The target is a DUF6970 domain-containing protein from Bacteroidota.

Target sequence: MAFQCDDDNAKPCPGDAVERKIEELKAKPKQNPAAEVYEYTYKGQKVYLISSDCCDQYNLLYDQCMTTICAPSGGFSGAGDGRCADFYDKATDKRLVWRDNR

Starting minibinder sequence: GGFDFSKEPLPPVDPETLEDAKFEIKHFRKLFGENISNEELIERVIKLMEIKPALYSEEHREKFRERFLKMLRNMKFILKNQ

A model of the two together, with the target as the first chain:
């Protein structure tokens, strides 16, 4: 309610979108290697990197609404999808949010 | 045992992942040589992808195979149309 009058670019997203994503991961069989969720600051935003299951899959970077931004790594060549090649050079404030310890 | 991707039937071109394939070609040329022939590039990619799954589980090997064959078709399509 408070945001819909004040910001044309703000879409409401759940304030707990990251937690909901983690619950989705927990509801699936444990991946191998174990999933990790890292928070970073990138281009002035909080973003979330989630490691993929085996094998040469993309590791995906998400915004705070858990919308996919890019793959900074992974894929068959390991170099990601090319949409954020500067991620590891520019991202700061790395913080582990969750590791799947099941 | 392992895969022989040079003999596998390839799926149709997948338009949704063509841009991914263009990017993979770029990065494989950085890995194997910018100026190698298209035929040598494909040969080296196939050889690498036949070796990597040796340590994967049976389930992961089959999912890898499906994903790689789509990528291989797209790579061949792109390289043919250069």
């Amino acid at each position: 309610m408070a945001f819909q009058c004040d910001d044309d670019n703000a879409k409401p997203c759940p304030g707990d979108a990251v937690e909901r994503k983690i619950e989705e991961l927990k509801a699936k069989p444990k991946q191998n290697p174990a999933a990790e969720v890292y928070e970073y600051t990138y281009k002035g935003q909080k973003v979330y990197l989630i490691s993929s299951d085996c094998c040469d899959q993309y590791n995906l970077l998400y915004d705070q609404c858990m919308t996919t931004i890019c793959a900074p790594s992974g894929g068959f060549s390991g170099a990601g999808d090319g949409r954020c090649a500067d991620f590891y050079d520019k991202a700061t404030d790395k913080r582990l949010v969750w590791r799947d310890n099941r | 045992g392992g895969f022989d991707f040079s003999k596998e039937p390839l799926p149709p071109v997948d338009p949704e992942t063509l841009e991914d394939a263009k990017f993979e070609i770029k990065h494989f040329r950085k890995l194997f040589g910018e100026n190698i022939s298209n035929e040598e590039l494909i040969e080296r990619v196939i050889k690498l992808m036949e070796i990597k799954p040796a340590l994967y589980s049976e389930e992961h090997r089959e999912k890898f195979r499906e994903r790689f064959l789509k990528m291989l078709r797209n790579m061949k399509f792109i390289l043919k149309n250069q």

Every structure and binding outcome here comes from a computed prediction, not a measurement.

## Trial 1: R44K

Q: The binder's R44, in helix 2, makes no lasting contact with the target. Does R44K cost anything in predicted binding?

A: No, predicted binding holds, and the starting design remains the baseline. The lysine also stays clear of the target, so exchanging one positive side chain for another probably matters little here.

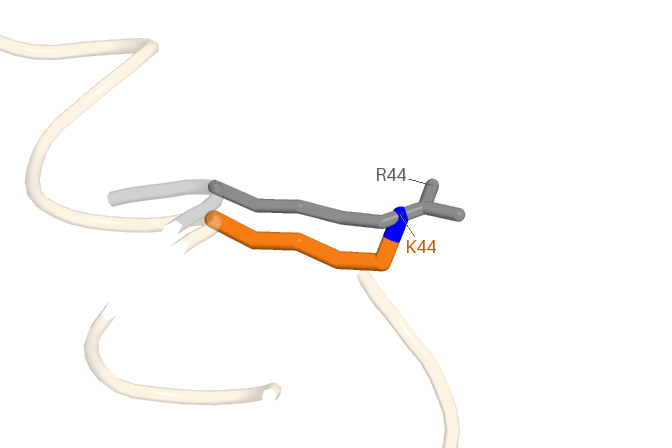
R44K, with the old side chain gray and the new one orange; target residues, blue in close-ups, are too distant to appear. The close-ups each come from a single predicted structure, whose polar contacts are dashed; a bond that most other predictions lack is treated as absent in the text.

## Trial 2: R67K

Q: In binder helix 3, R67 hydrogen-bonds to the backbone of target C55 and rests against target Q57 and F76. Is R67K predicted to outperform the baseline?

A: No, it underperforms and is dropped. Lysine still touches F76 but bonds to the backbone of target D56 instead and leaves Q57. Binder H60 also loses its hydrogen bond to target D53. Positive charge alone seems insufficient to replace arginine's reach and broad, flat tip.

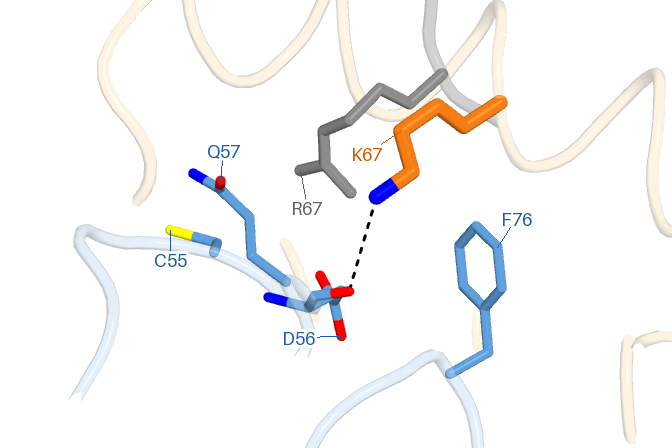
R67K beside target C55, D56, Q57 and F76.

## Trial 3: F64I

Q: The binder's F64, in helix 3, lies against target D56 and F76. Does F64I enhance predicted binding?

A: No, it sharply reduces predicted binding, and the baseline stands. The variant cannot be placed reliably on the target, so its contacts are unknown. Isoleucine is hydrophobic too, but its smaller, branched shape probably cannot fill the ring's space.

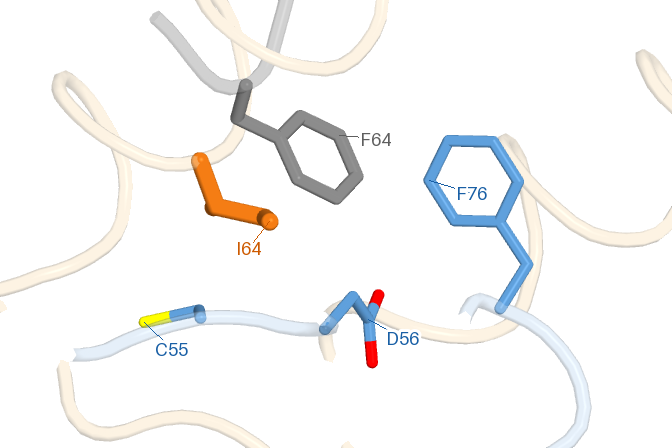
F64I with target C55, D56 and F76.

## Trial 4: R67S

Q: R67S puts serine in place of the helix 3 arginine that reaches target C55, Q57 and F76. Is the effect on predicted affinity enhancing, neutral or detrimental?

A: Detrimental, so R67 stays. Serine only grazes C55 and F76. Binder K63 gains a salt bridge to target D53, but binder H60 loses its bond to that residue, and binder Y56 parts from target C54. As with lysine, a shorter side chain seems unable to span what arginine does.

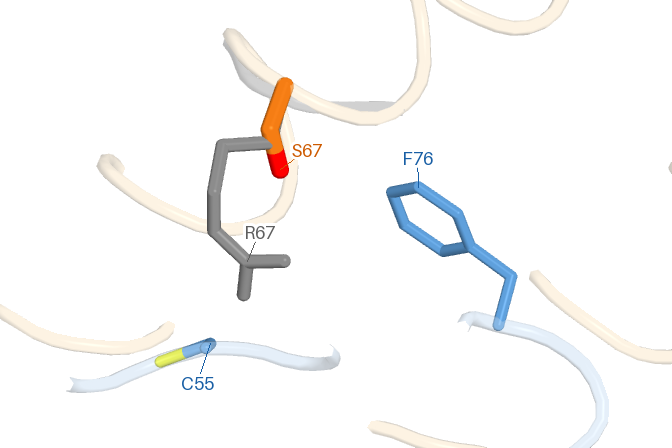
R67S near target C55 and F76, with the old binder overlaid on the new pose.

## Trial 5: T17E

Q: T17 sits in a binder loop and has no consistent partner on the target. Would T17E make the binder better?

A: Probably not; it looks unchanged and is not kept. The glutamate finds no partner either. Nearby, binder D20 gains a salt bridge to target R83, without a clear predicted benefit.

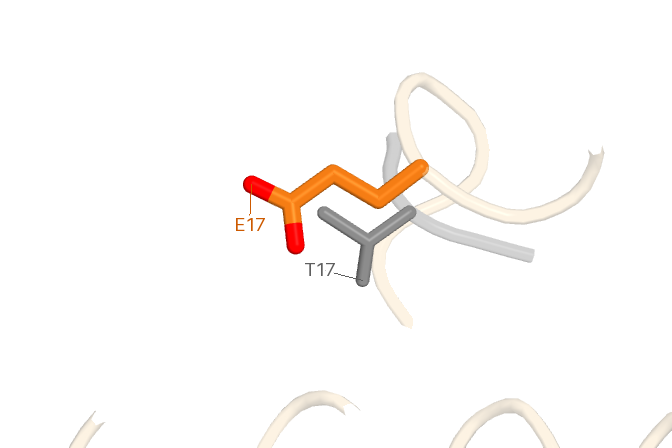
T17E, with no target residue near enough to show.

## Trial 6: F23D+P53H

Q: The binder's F23, in helix 1, lies along target A79, G80, D81 and G82, while its P53, in helix 2, makes no stable contact. Does F23D+P53H cost anything in predicted binding?

A: No, it gains predicted binding and becomes the baseline. D23 hydrogen-bonds to target Y58 and forms a salt bridge with target R83, while H53 stays off the interface. Binder H27 and Y56 gain bonds to the backbones of target G80 and D56, respectively. Target D53 trades its hydrogen bond with binder H60 for a salt bridge with binder K63. An acid plausibly suits this polar patch better than a phenyl ring, but neither mutation is tested alone, so the credit cannot be assigned.

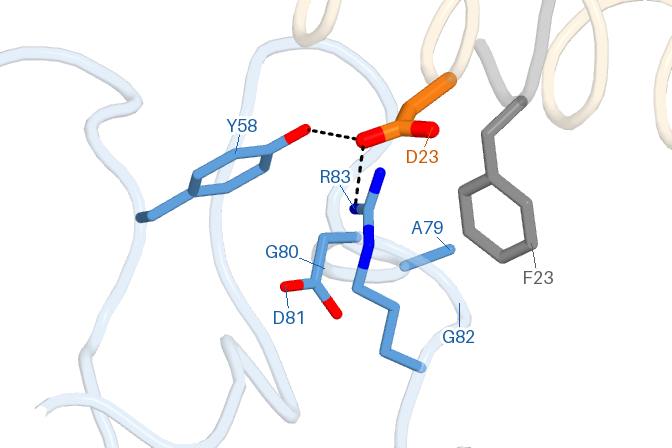
F23D among target Y58, A79, G80, D81, G82 and R83.

## Trial 7: K52R+Y56L

Q: Binder K52, in helix 2, forms a salt bridge with target D56 and bonds to the backbone of target F76. Binder Y56, in a loop, touches target C55 and hydrogen-bonds to D56's side chain and backbone. Is K52R+Y56L predicted to beat the baseline?

A: No, it falls far short and is discarded. R52 keeps the backbone bond but not the salt bridge, L56 has no lasting contact, and binder R67 shifts its bonding to target D53 and C54. Stripping D56 of these polar partners is a likely cause, though the mutations' separate effects are unknown.

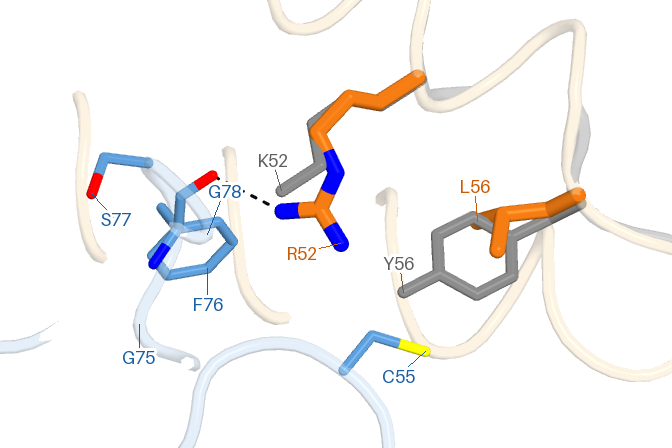
K52R+Y56L with target C55, G75, F76, S77 and G78, the old binder overlaid on the new pose.

## Trial 8: F28Y

Q: The binder's F28, in helix 1, rests on target F76 and S77. Does F28Y enhance modelled binding?

A: No, it reduces modelled binding, so F28 stays. Tyrosine touches S77 and bonds to its backbone, but loses F76. The backbone bonds from binder H27 to target G80 and from binder Y56 to target D56 also disappear. Accommodating the hydroxyl may pull the ring away from a more valuable nonpolar contact.

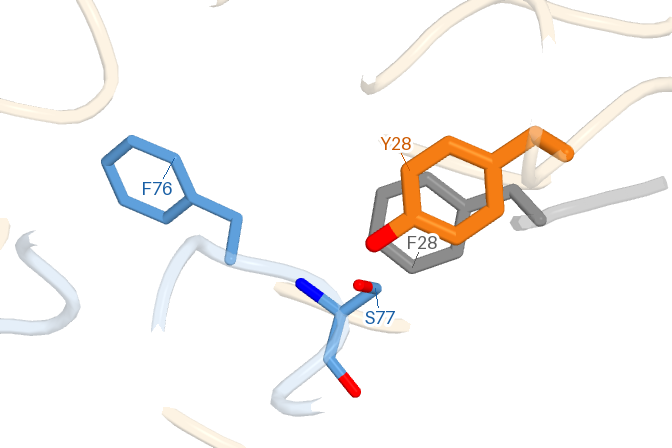
F28Y beside target F76 and S77.

## Trial 9: H60Q

Q: In binder helix 3, H60 touches target N32, C54 and C55. Is H60Q enhancing, neutral or detrimental for computed affinity?

A: Neutral, and the baseline keeps H60. Glutamine touches only C54, and binder K63 loses contact with C55. The missing contacts apparently contribute little.

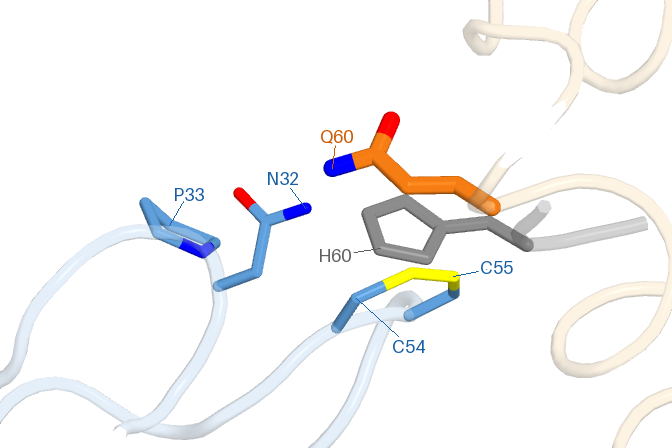
H60Q with target N32, P33, C54 and C55.

## Trial 10: F28N

Q: F28N replaces the binder's helix 1 ring that meets target F76 and S77 with a small amide. Would it improve the binder?

A: Probably not; it looks worse and is set aside. Asparagine makes no lasting contact, and binder Y56, H60 and K63 lose interactions too. Both tyrosine and asparagine give up target F76, which suggests that covering it is this position's main job.

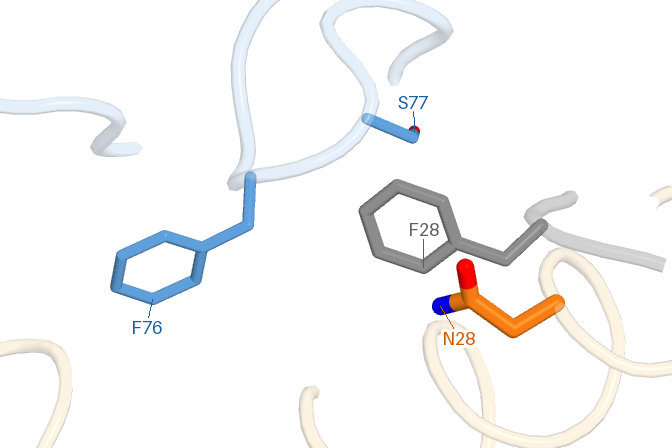
F28N beside target F76 and S77.

## Trial 11: E24Y

Q: Binder E24, in helix 1, touches target G75 and F76 and hydrogen-bonds to the target's F76 and S77 backbone and S77 side chain. Does E24Y cost any predicted binding?

A: Yes, predicted binding falls, and E24 is retained. Tyrosine lies against target Y58, G75 and F76 and keeps the F76 backbone bond, but no longer bonds to S77. A carboxylate can accept hydrogen bonds from several directions, which probably suits this loop better than added bulk.

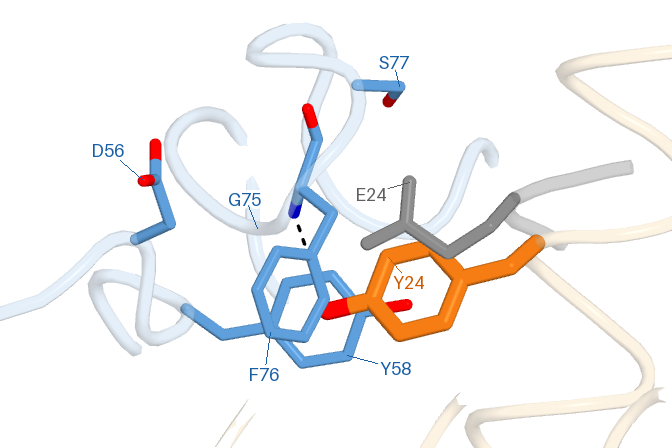
E24Y among target D56, Y58, G75, F76 and S77.

## Trial 12: D20I

Q: In the baseline, binder D20, in helix 1, only brushes target Y58. Is D20I predicted to outperform the baseline?

A: Yes, it does better and is carried forward. Isoleucine settles against Y58, and binder R67 gains contact with target C55, although binder Y56 loses its bond to the backbone of target D56. A nonpolar side chain probably matches the tyrosine ring better than a charged one.

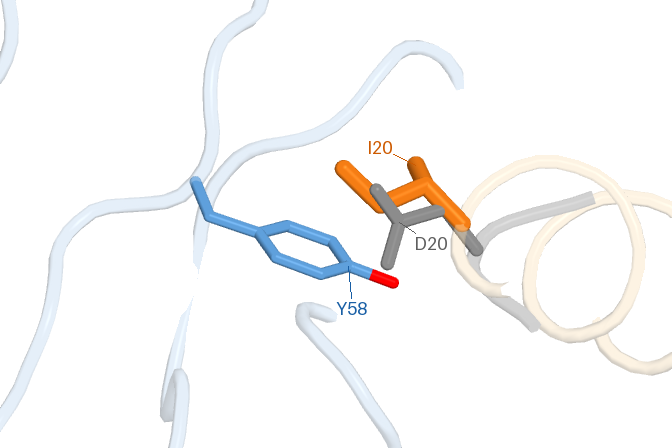
D20I next to target Y58.

## Trial 13: F64T

Q: The binder's F64, in helix 3, now contacts target C55, D56 and F76. Does F64T strengthen predicted binding?

A: No, it greatly weakens predicted binding and is not kept. Threonine reaches only C55. Binder L48 and K52 come against F76, while binder E24, H27 and K63 lose interactions. The small side chain probably leaves a gap that this rearrangement cannot make up for.

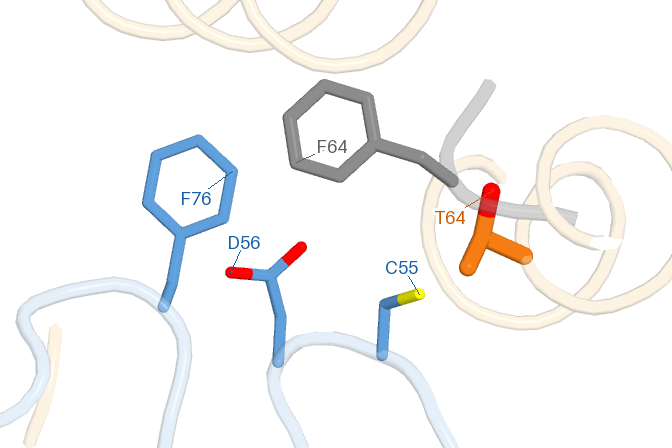
F64T with target C55, D56 and F76.

## Trial 14: F64D

Q: F64D swaps the same binder ring, which meets target C55, D56 and F76, for an acid. Is the expected effect on affinity enhancing, neutral or detrimental?

A: Severely detrimental, so F64 stays. The prediction yields no dependable arrangement of the complex. Aspartate might repel target D56, but uncharged isoleucine and threonine also fare very poorly, making loss of the large ring the likelier common cause.

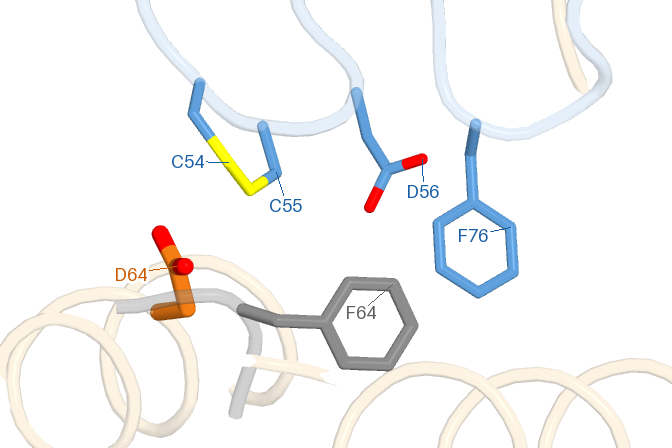
F64D with target C54, C55, D56 and F76.

## Trial 15: F28G+F68K

Q: Binder F28, in helix 1, touches target F76 and S77, and binder F68, in helix 3, also meets F76. Would F28G+F68K make the binder better?

A: Probably not; it looks far worse, and the baseline stands. The binder shifts on the target. G28 only skims target A79, while K68 touches F76 and forms a salt bridge with target D56. Binder I20 and D23 lose their hold on target Y58. Removing both rings likely dismantles the pocket around F76, and glycine may loosen the helix, but neither mutation can be blamed alone.

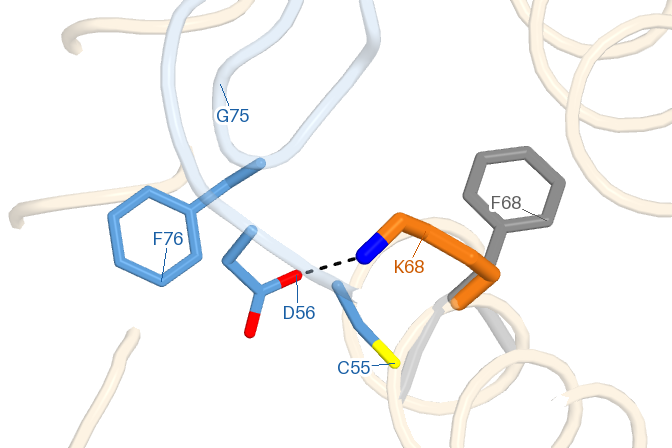
F68K near target C55, D56, G75 and F76, with the old binder overlaid on the new pose.

## Trial 16: H27Q

Q: Binder H27, in helix 1, leans on target A79 and hydrogen-bonds to the backbone of target G80. Does H27Q cost anything in predicted binding?

A: No, predicted binding improves, and this becomes the baseline. Glutamine bonds to the backbones of both A79 and G80, and binder Y56 regains its bond to the backbone of target D56. Binder D23 and E24 lose their bonds to the side chains of target Y58 and S77, respectively, and binder R67 sits less closely against target C55. The flexible amide may fit the loop's backbone well enough to outweigh these losses.

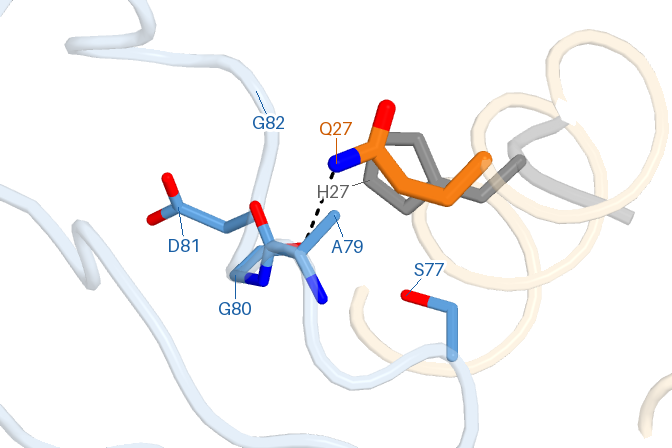
H27Q among target S77, A79, G80, D81 and G82.

## What the predictions favor

The best design carries D20I+F23D+H27Q+P53H and is predicted to bind far better than the start, with a confidently modelled interface.

Final sequence: GGFDFSKEPLPPVDPETLEIAKDEIKQFRKLFGENISNEELIERVIKLMEIKHALYSEEHREKFRERFLKMLRNMKFILKNQ

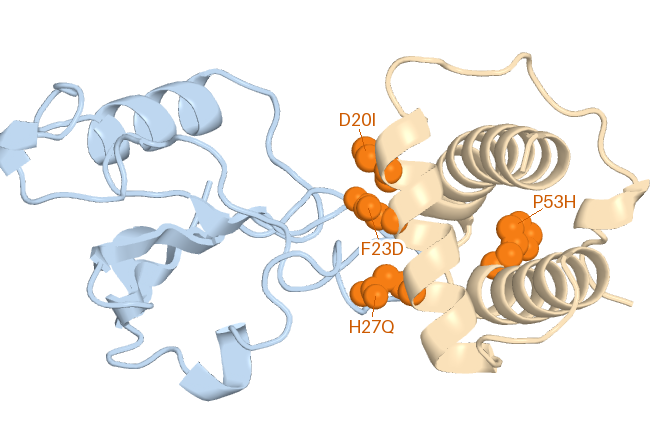
The final complex, with the target pale blue, the binder pale orange and the side chains that differ from the start as orange spheres.

The predictions favor a hydrophobic pocket around target F76, built from binder F28, M49, F64, F68 and M71. Phenylalanine beats every alternative tried at 28 and 64, with the largest penalties at 64.

Around that pocket, they favor specific polar partners: binder E24 for the backbone of target F76 and S77, binder K52 and Y56 for target D56, and binder R67 for the backbone of target C55. Along helix 1, they prefer nonpolar isoleucine at 20 against target Y58 and glutamine at 27 for the backbone of target A79 and G80. Aspartate at 23, facing target R83, also appears favorable, though it is tested only alongside P53H.

Binder positions 17, 44 and 60 tolerate the mutations tried. The changes to avoid are shrinking the pocket's rings or making them polar, shortening R67, replacing E24 with a bulky ring, and removing target D56's partners. In these models, a new hydrogen bond or salt bridge does not make up for lost aromatic contact with target F76.